Designing a minibinder against Vng0743h

How can a small protein grip a surface rich in acidic side chains, with oily residues scattered among them? Burying a charge costs its contact with water, so a binder must balance polar partners against hydrophobic packing. Vng0743h, from an unclassified Halorubrum, poses this problem on a largely helical face. Structures and outcomes here are computed, with each substitution's effect inferred from a modelled interface rather than measured.

Target sequence: MEDAFVAIDDPDHSSDLLREAAAYAVGADAELVLYFPLTPEEFEESQESLDKIGRVEHKDYADEDAQTVAKQFVDDIAREPLADFDVEYSVVTDVTEEIDAGRIIELAEERGCDHVYTTGRRRSPTGKAMFGDTTQQLILNFSGFVTVRTN

Starting binder, 92 residues: GSSRRYLFIAEDDDGNRYGLVVTVSPDGELLLRLIDLDADEPVAYDEAVFRAEDNSLTFQEVRTIAEEALEEFAGELGSPAPRVVRPFRLRD

This is the structural model for those sequences.
């Protein structure tokens, strides 16, 4: 019920968000759910890359999908920022064109989370600063606390 | 212990894609293999990098080594250095 859902859309810049969520979770005696989406394009490119690497190394990665590999990656990126916190976490991956507030709300509720952590922004290719519809919809529709790291 | 293996998918400014596989042995030796993901047949280069004993490499340290290796490979290929777009941890 007090668990926190952390939406990771930029793993290279997620350490501060993870630390903020972890600090909350320790204080609340709660756990984290780390959400890491891939676009369909990223998923397909990752599968193709794994297949090529498997041919070079004579190892069959075809049965291990990109979501499983992405889960292992989230474990690795969370290791350092969470190292100083006594917190447990689980990982949820997804394939989606963009982060969708309805999906985040559904997953957070299914996992018993009443806190959602996210960044407030994903810049478009044109460089426009857009607080995506996702953040606004989370604030309006999530029954709980939404923590947004702006920048 | 056992080896740790990472995949760094990288792209250069021309859109060419590479996979850099980094294997970190328990004694801190790194083996790097570059794979051209857009070629009809993968092209691989091997390089060994030795690190101090007592070194427990973090993901960020491995990523830094990977990015430096991409700069070196780019120099040998005569092209701009690819930039990492997606890292992964590979199963042994």
């Amino acid at each position: 019920m007090e668990d926190a859902f952390v939406a990771i859309d930029d793993p290279d810049h997620s350490s501060d968000l993870l630390r903020e969520a972890a600090a909350y979770a320790v204080g609340a005696d709660a756990e984290l759910v780390l959400y890491f989406p891939l676009t369909p394009e990223e998923f397909e490119e990752s599968q193709e890359s794994l297949d090529k690497i498997g041919r070079v190394e004579h190892k069959d990665y075809a049965d291990e999908d990109a979501q499983t590999v992405a889960k292992q990656f989230v474990d690795d990126i969370a290791r350092e920022p969470l190292a100083d916190f006594d917190v447990e976490y689980s990982v949820v991956t997804d394939v989606t064109e963009e982060i969708d507030a309805g999906r985040i709300i559904e997953l957070a509720e299914e996992r018993g989370c009443d806190h959602v952590y996210t960044t407030g922004r994903r810049r478009s290719p044109t460089g426009k600063a857009m607080f995506g519809d996702t953040t606004q919809q989370l604030i309006l529709n999530f029954s709980g606390f939404v923590t947004v790291r702006t920048n | 212990g056992s080896s740790r293996r990472y995949l760094f998918i990288a792209e250069d400014d021309d859109g060419n894609r590479y996979g850099l596989v980094v294997t970190v042995s328990p004694d801190g030796e790194l083996l790097l293999r570059l794979i051209d993901l857009d070629a009809d047949e993968p092209v691989a280069y091997d390089e060994a990098v030795f690190r101090a004993e007592d070194n427990s490499l973090t993901f960020q340290e491995v990523r830094t080594i990977a990015e430096e290796a991409l700069e070196e490979f780019a120099g040998e290929l005569g092209s701009p250095a690819p930039r990492v777009v997606r890292p992964f941890r590979l199963r042994d």

Each round alters the binder and compares the result with the running best, initially this starting sequence.

Round 1. Would the binder bind better or worse after R63I in its helix and R89N in its last strand?

Prediction: Neither, it should be similar. The model cannot place either version reliably on the target, so there are no contacts to compare. The start remains the running best.

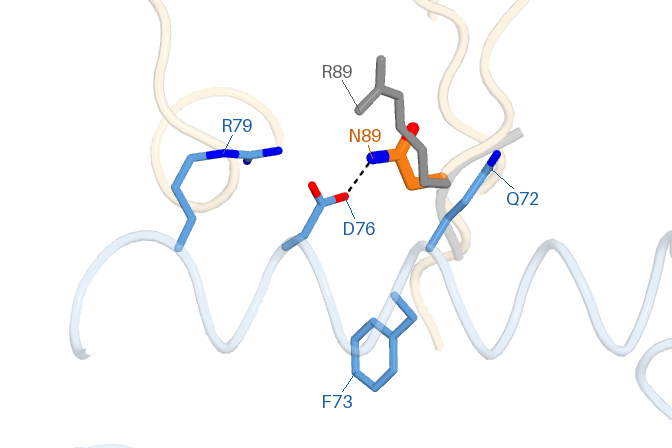
R89N near target Q72, F73, D76 and R79, with the old side chain gray, the new one orange and target residues blue. These views use one predicted model apiece and draw its polar contacts as dashes; some don't hold up in repeat predictions, and the text doesn't count them.

Round 2. Do F59Y in the helix and P87T in the last strand disrupt association with the target?

Prediction: No, association is promoted. A defined pose emerges. Binder Y59 rests against target D12, F73 and I77 and hydrogen-bonds to D12, while binder T87 also meets F73. Tyrosine's combination of ring and hydroxyl plausibly suits this mixed patch, though either substitution could be responsible. Both are kept.

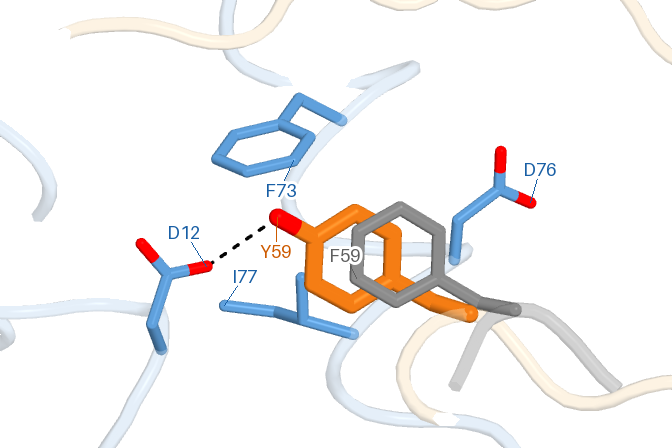
F59Y with target D12, F73, D76 and I77.

Round 3. What is the expected binding outcome of F88L, in the last strand?

Prediction: Probably improved binding. The phenylalanine touched target S46 and V69; leucine keeps these and adds L50. A smaller, flexible hydrophobe seems to fit better between these helical residues. L88 joins the running best.

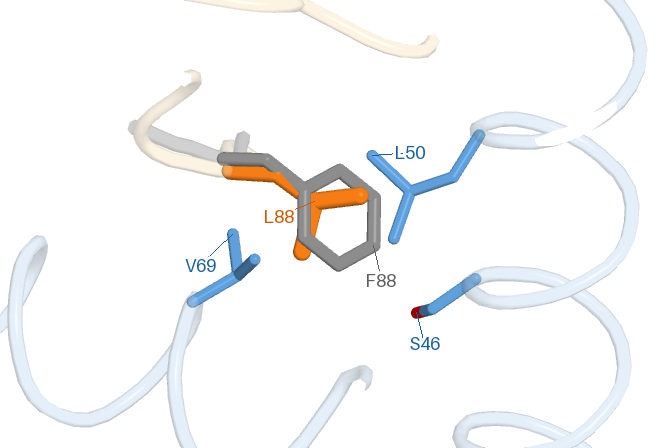
F88L with target S46, L50 and V69.

Round 4. Indicate whether L7W in the first strand, together with L88N, raises, lowers or preserves binding.

Prediction: Preserves it. Binder position 7 moves from target S49 and I53 to S46 and L50, which position 88 leaves for F73. Tryptophan may cover what asparagine vacates. Neither is adopted.

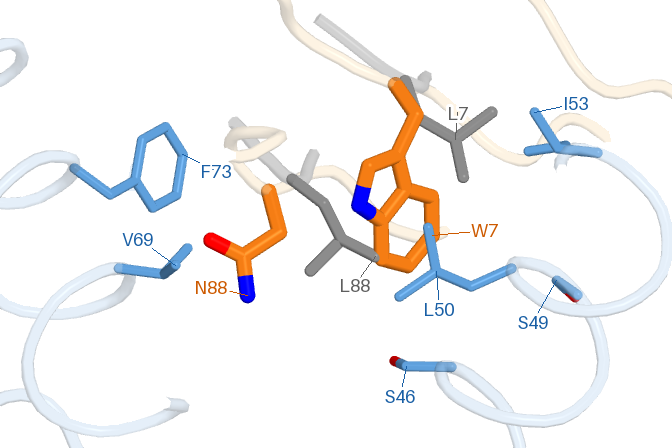
L7W and L88N with target S46, S49, L50, I53, V69 and F73.

Round 5. Would the binder bind better or worse after V21S in the second strand and T87S?

Prediction: Worse, apparently. Binder S21 still touches target I53 and adds a hydrogen bond to E57, and binder S87 still meets target F73. Both serines offer less nonpolar surface and favor strands less, which may outweigh the new bond. The pair is dropped.

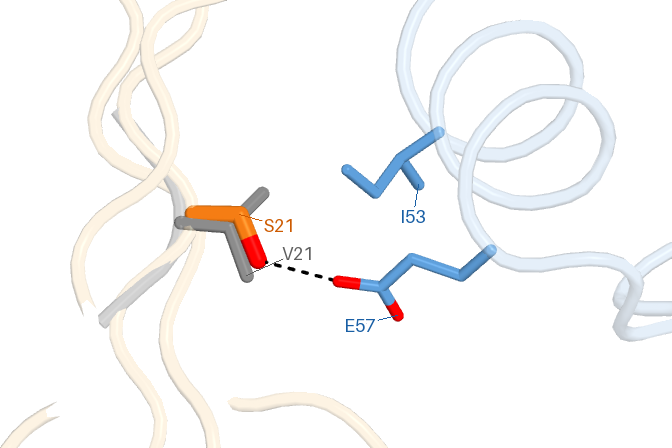
V21S with target I53 and E57.

Round 6. Do R89P, L90R and D92A, at the binder's tail, disrupt association?

Prediction: Yes, association is disrupted. Proline loses binder R89's salt bridge to target D76 and its contact with F73. Binder R90 takes over the bridge, but abandons target Y61 and approaches the like-charged R79. Position 92 loses only a glancing contact with target K59. Relocating the charge seems poor compensation, and the running best stands.

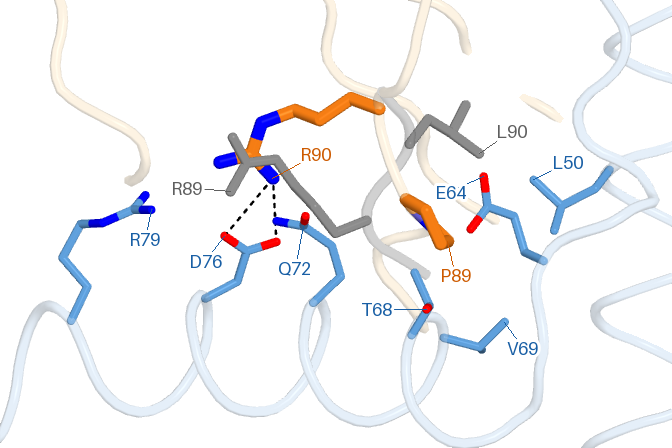
R89P and L90R with target residues including V69, Q72, D76 and R79.

Round 7. What is the expected binding outcome of Y6Q in the first strand, R89K and L90P?

Prediction: Probably unchanged binding. Binder positions 6 and 89 both release target D76, but the pose shifts and binder T87 hydrogen-bonds to it instead. The lysine's backbone bonds to target Q72, and the proline touches L50 as well as Y61. These gains may offset the losses. Nothing is kept.

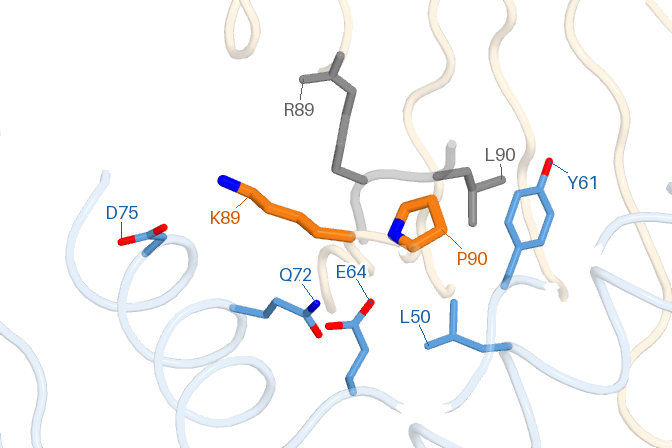
R89K and L90P with target L50, Y61, E64, Q72 and D75, the old binder laid onto the new pose.

Round 8. Indicate whether the loop substitutions S2R and A39S, with V85K in the last strand, raise, lower or preserve binding.

Prediction: They raise it. None of the old residues contacted the target consistently. Binder K85 now forms a salt bridge with target E45, S39 grazes target K52, and R2 stays free. Added positive charge plausibly suits the acidic surface, although no substitution is isolated. All three carry forward.

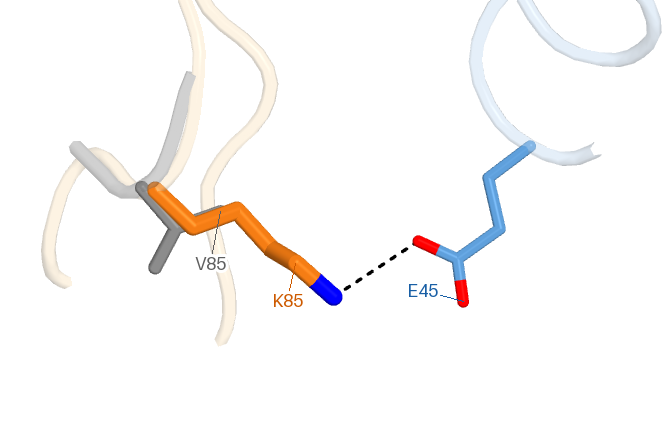
V85K with target E45.

Round 9. Would the binder bind better or worse after L7A and R63A?

Prediction: Better. Yet binder position 7 gives up most of its contact with target S49 and I53, and position 63 loses its salt bridge to target D12. Binder K85's bridge goes too. Meanwhile binder Y6 reaches target F73 and binder R89 reaches target V69. Smaller side chains may let the binder settle differently, but the contacts explain little. Both alanines enter the running best.

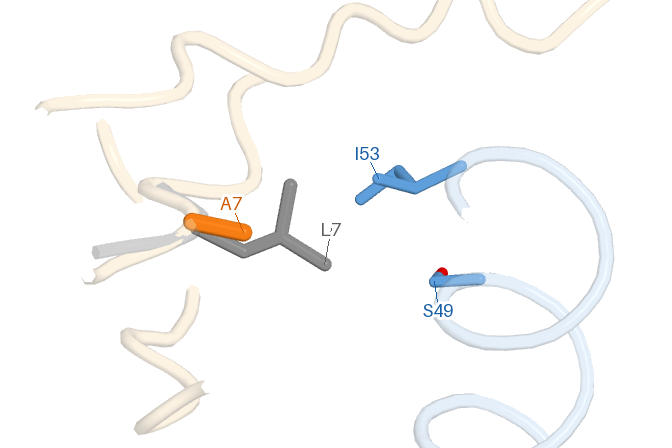
L7A with target S49 and I53.

Round 10. Do the loop substitutions Y45F and L90A, with Y59A, disrupt association?

Prediction: Yes, association is severely disrupted. Binder A59 loses the hydrogen bond to target D12 and the packing against F73, D76 and I77, while binder A90 leaves target Y61. Position 45 makes no lasting contact either way. The pose shifts, probably because separate anchors vanish together. The set is discarded.

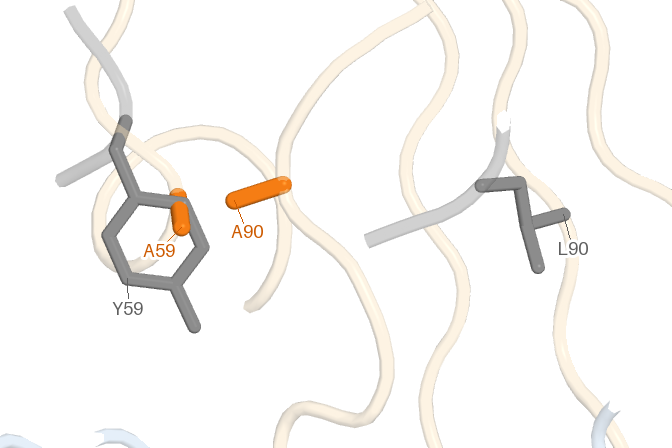
Y59A and L90A, the old binder laid onto the new pose, with no target residue close enough to draw.

Round 11. What is the expected binding outcome of S25K in the second strand, N55D in a loop, and A63R?

Prediction: Probably unchanged binding. Binder positions 25 and 55 stay off the target. Binder R63 regains its salt bridge to target D12, while binder R89 stops packing against target D76, perhaps an even trade. The running best stays.

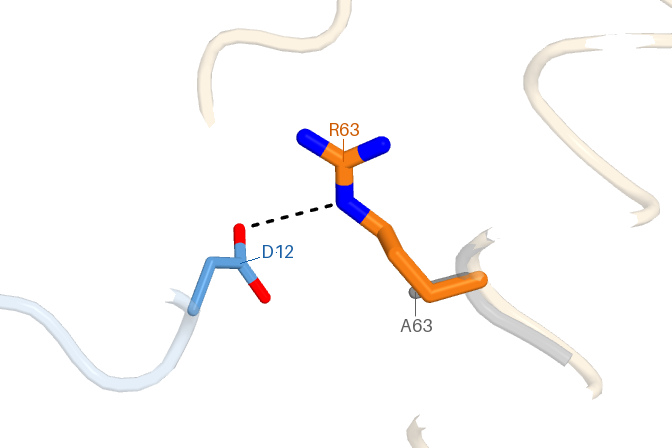
A63R with target D12.

Round 12. Indicate whether Q60L in the helix and L88I raise, lower or preserve binding.

Prediction: They lower it. Binder Q60 hydrogen-bonded to target S15 and the backbone of I77; leucine cannot, and leans on D12 instead. Binder I88 retains target S46 and L50, but binder Y59 loses some packing. The missing hydrogen bonds are the likelier cause, and neither substitution survives.

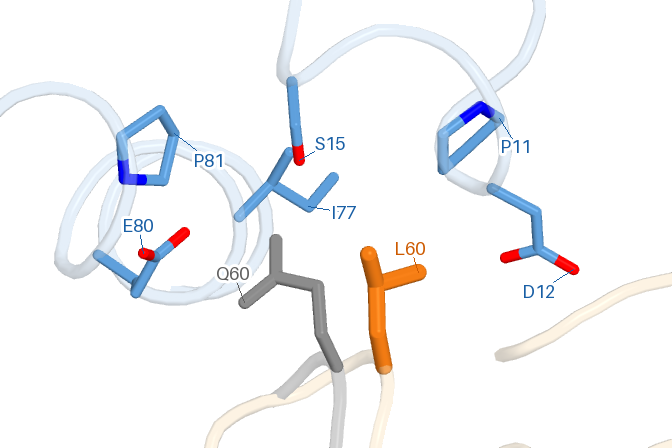
Q60L with target residues including D12, S15 and I77.

Round 13. Would the binder bind better or worse after R4Y in the first strand, plus R86P and R89Q in the last?

Prediction: Much worse, apparently. No dependable pose remains. Although binder R4 sat near the like-charged target R79, binder R86 bridged to target E45 and hydrogen-bonded to S46, and binder R89 bridged to target D76. Losing those charges, and perhaps distorting the strand with proline, could explain the collapse. The arginines stay.

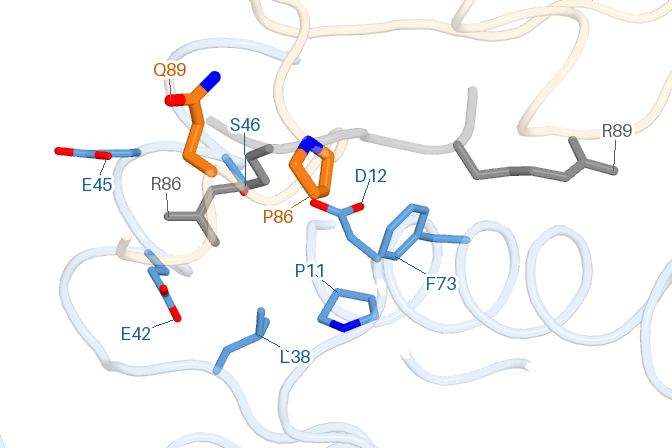
R86P and R89Q with target residues including E42, E45, S46 and F73.

Round 14. Do A63R and E68R, both in the helix, disrupt association?

Prediction: No, association is unaffected. Binder R63 again bridges to target D12 while binder R89's packing on target D76 lapses. Position 68 never engages the target, so reversing its charge seems to add little. Neither is retained.

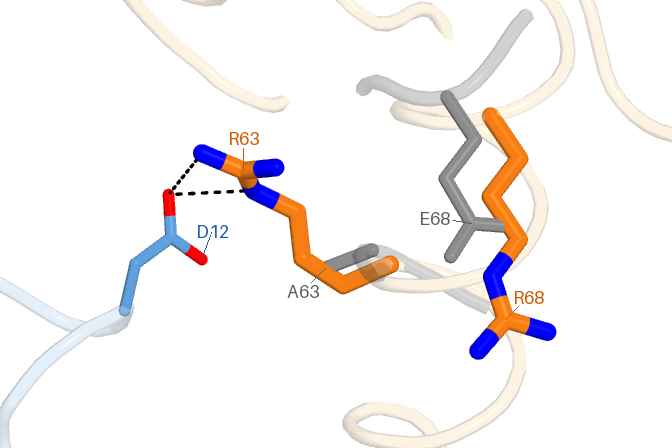
A63R and E68R with target D12.

Round 15. What is the expected binding outcome of the loop substitutions L37I and L90M?

Prediction: Probably unchanged binding. Binder I37 keeps leucine's packing and backbone hydrogen bond with target K52. Binder M90 keeps target Y61 and adds L50. Similar hydrophobes appear interchangeable here, and the leucines remain.

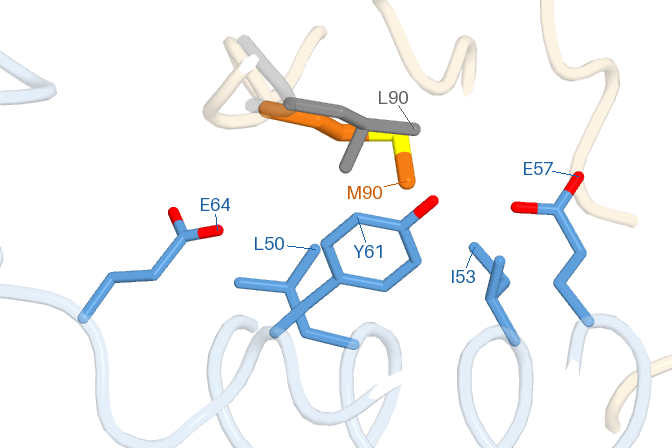
L90M with target residues including L50 and Y61.

Round 16. Indicate whether Y6R, Q60M and L90A raise, lower or preserve binding.

Prediction: They lower it sharply. The model no longer settles on a pose. Gone are binder Y6's contacts with target F73 and D76, binder Q60's hydrogen bonds, and binder L90's packing on target Y61. The blame cannot be divided, and all three are rejected.

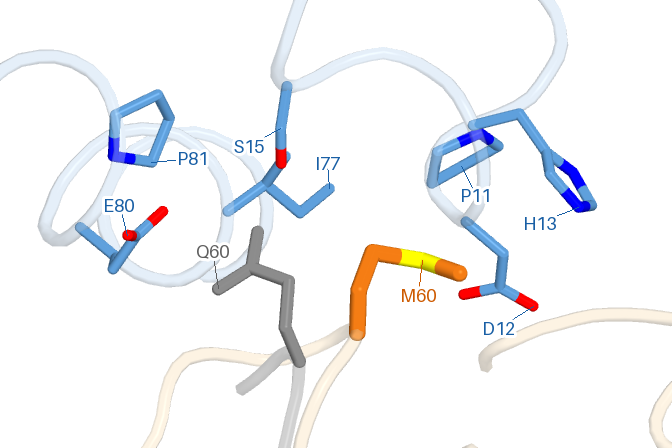
Q60M with target residues including D12, S15 and I77, the variant laid onto the earlier design's pose.

Round 17. Would the binder bind better or worse after I9L, in the first strand?

Prediction: Neither, it should be similar. Both isomers rest against target S49, suggesting that branching matters little here. I9 stays.

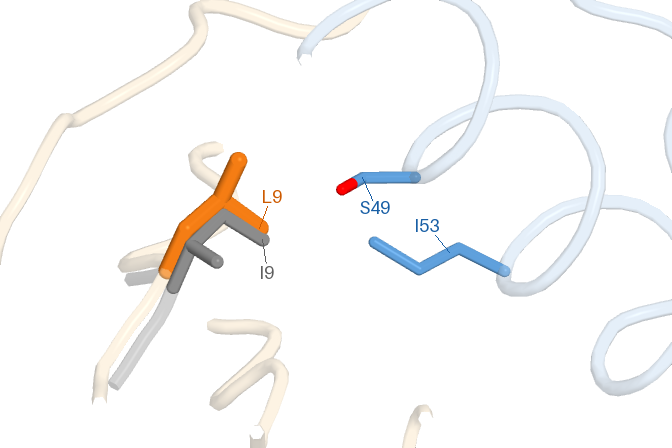
I9L with target S49 and I53.

Round 18. Do the loop substitutions D38T and A81R, with A63R, disrupt association?

Prediction: No, association is promoted. Binder R63 restores the bridge to target D12, T38 skims target K52 as aspartate did, and R81 has no regular partner. Binder R17 gains a hydrogen bond to target S49, and the backbones of binder S39 and D40 bond to target K52 and R55. Since A63R brought no gain in earlier combinations, its companions may matter, by reseating the loop or reducing negative charge. All three are kept.

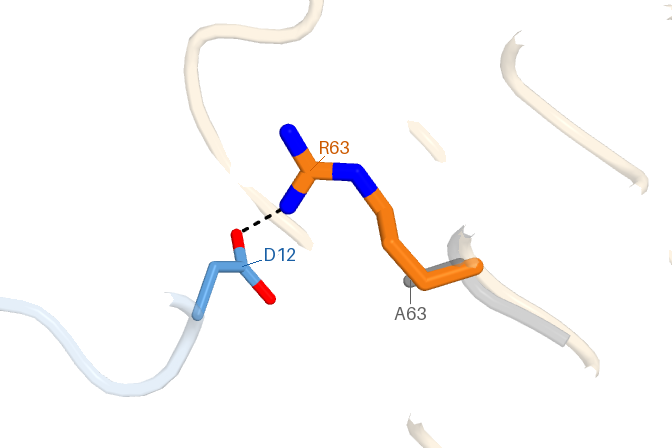
A63R with target D12.

This last variant is the overall best, with a confidently modelled interface and predicted binding far better than the start's.

Final binder: GRSRRYAFIAEDDDGNRYGLVVTVSPDGELLLRLIDLTSDEPVAYDEAVFRAEDNSLTYQEVRTIAEEALEEFAGELGSPRPRVKRTLRLRD

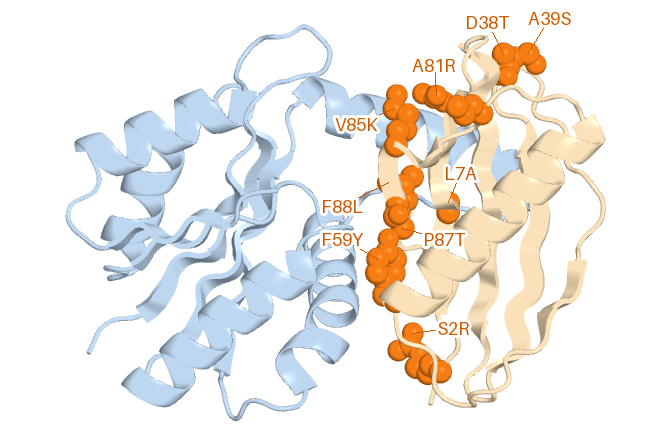
The final complex, target pale blue and binder pale orange, with side chains that differ from the start as orange spheres.

What does this target want? The predictions favor a binder that packs around target F73 while satisfying its polar neighbors. In the binder's helix, that means tyrosine at 59, to cover target F73 and I77 and bond to D12, and glutamine at 60, for target S15 and the I77 backbone. Binder Y6 and T87 also meet F73. Along the binder's tail, the predictions favor leucine over phenylalanine at 88, against target L50, and a hydrophobe such as leucine or methionine at 90, against target Y61. Binder arginines at 86 and 89 pair with target E42 or E45 and with D76, whereas the bridge from 63 seems optional. Binder V21, I35 and L37 supply nonpolar cover for target I53.

The predictions argue against stripping several anchors at once, shrinking binder positions 59 or 90 to alanine, making 60 hydrophobic, or removing the last strand's arginines together. These cautions come from combined substitutions, so each position's individual share remains an inference.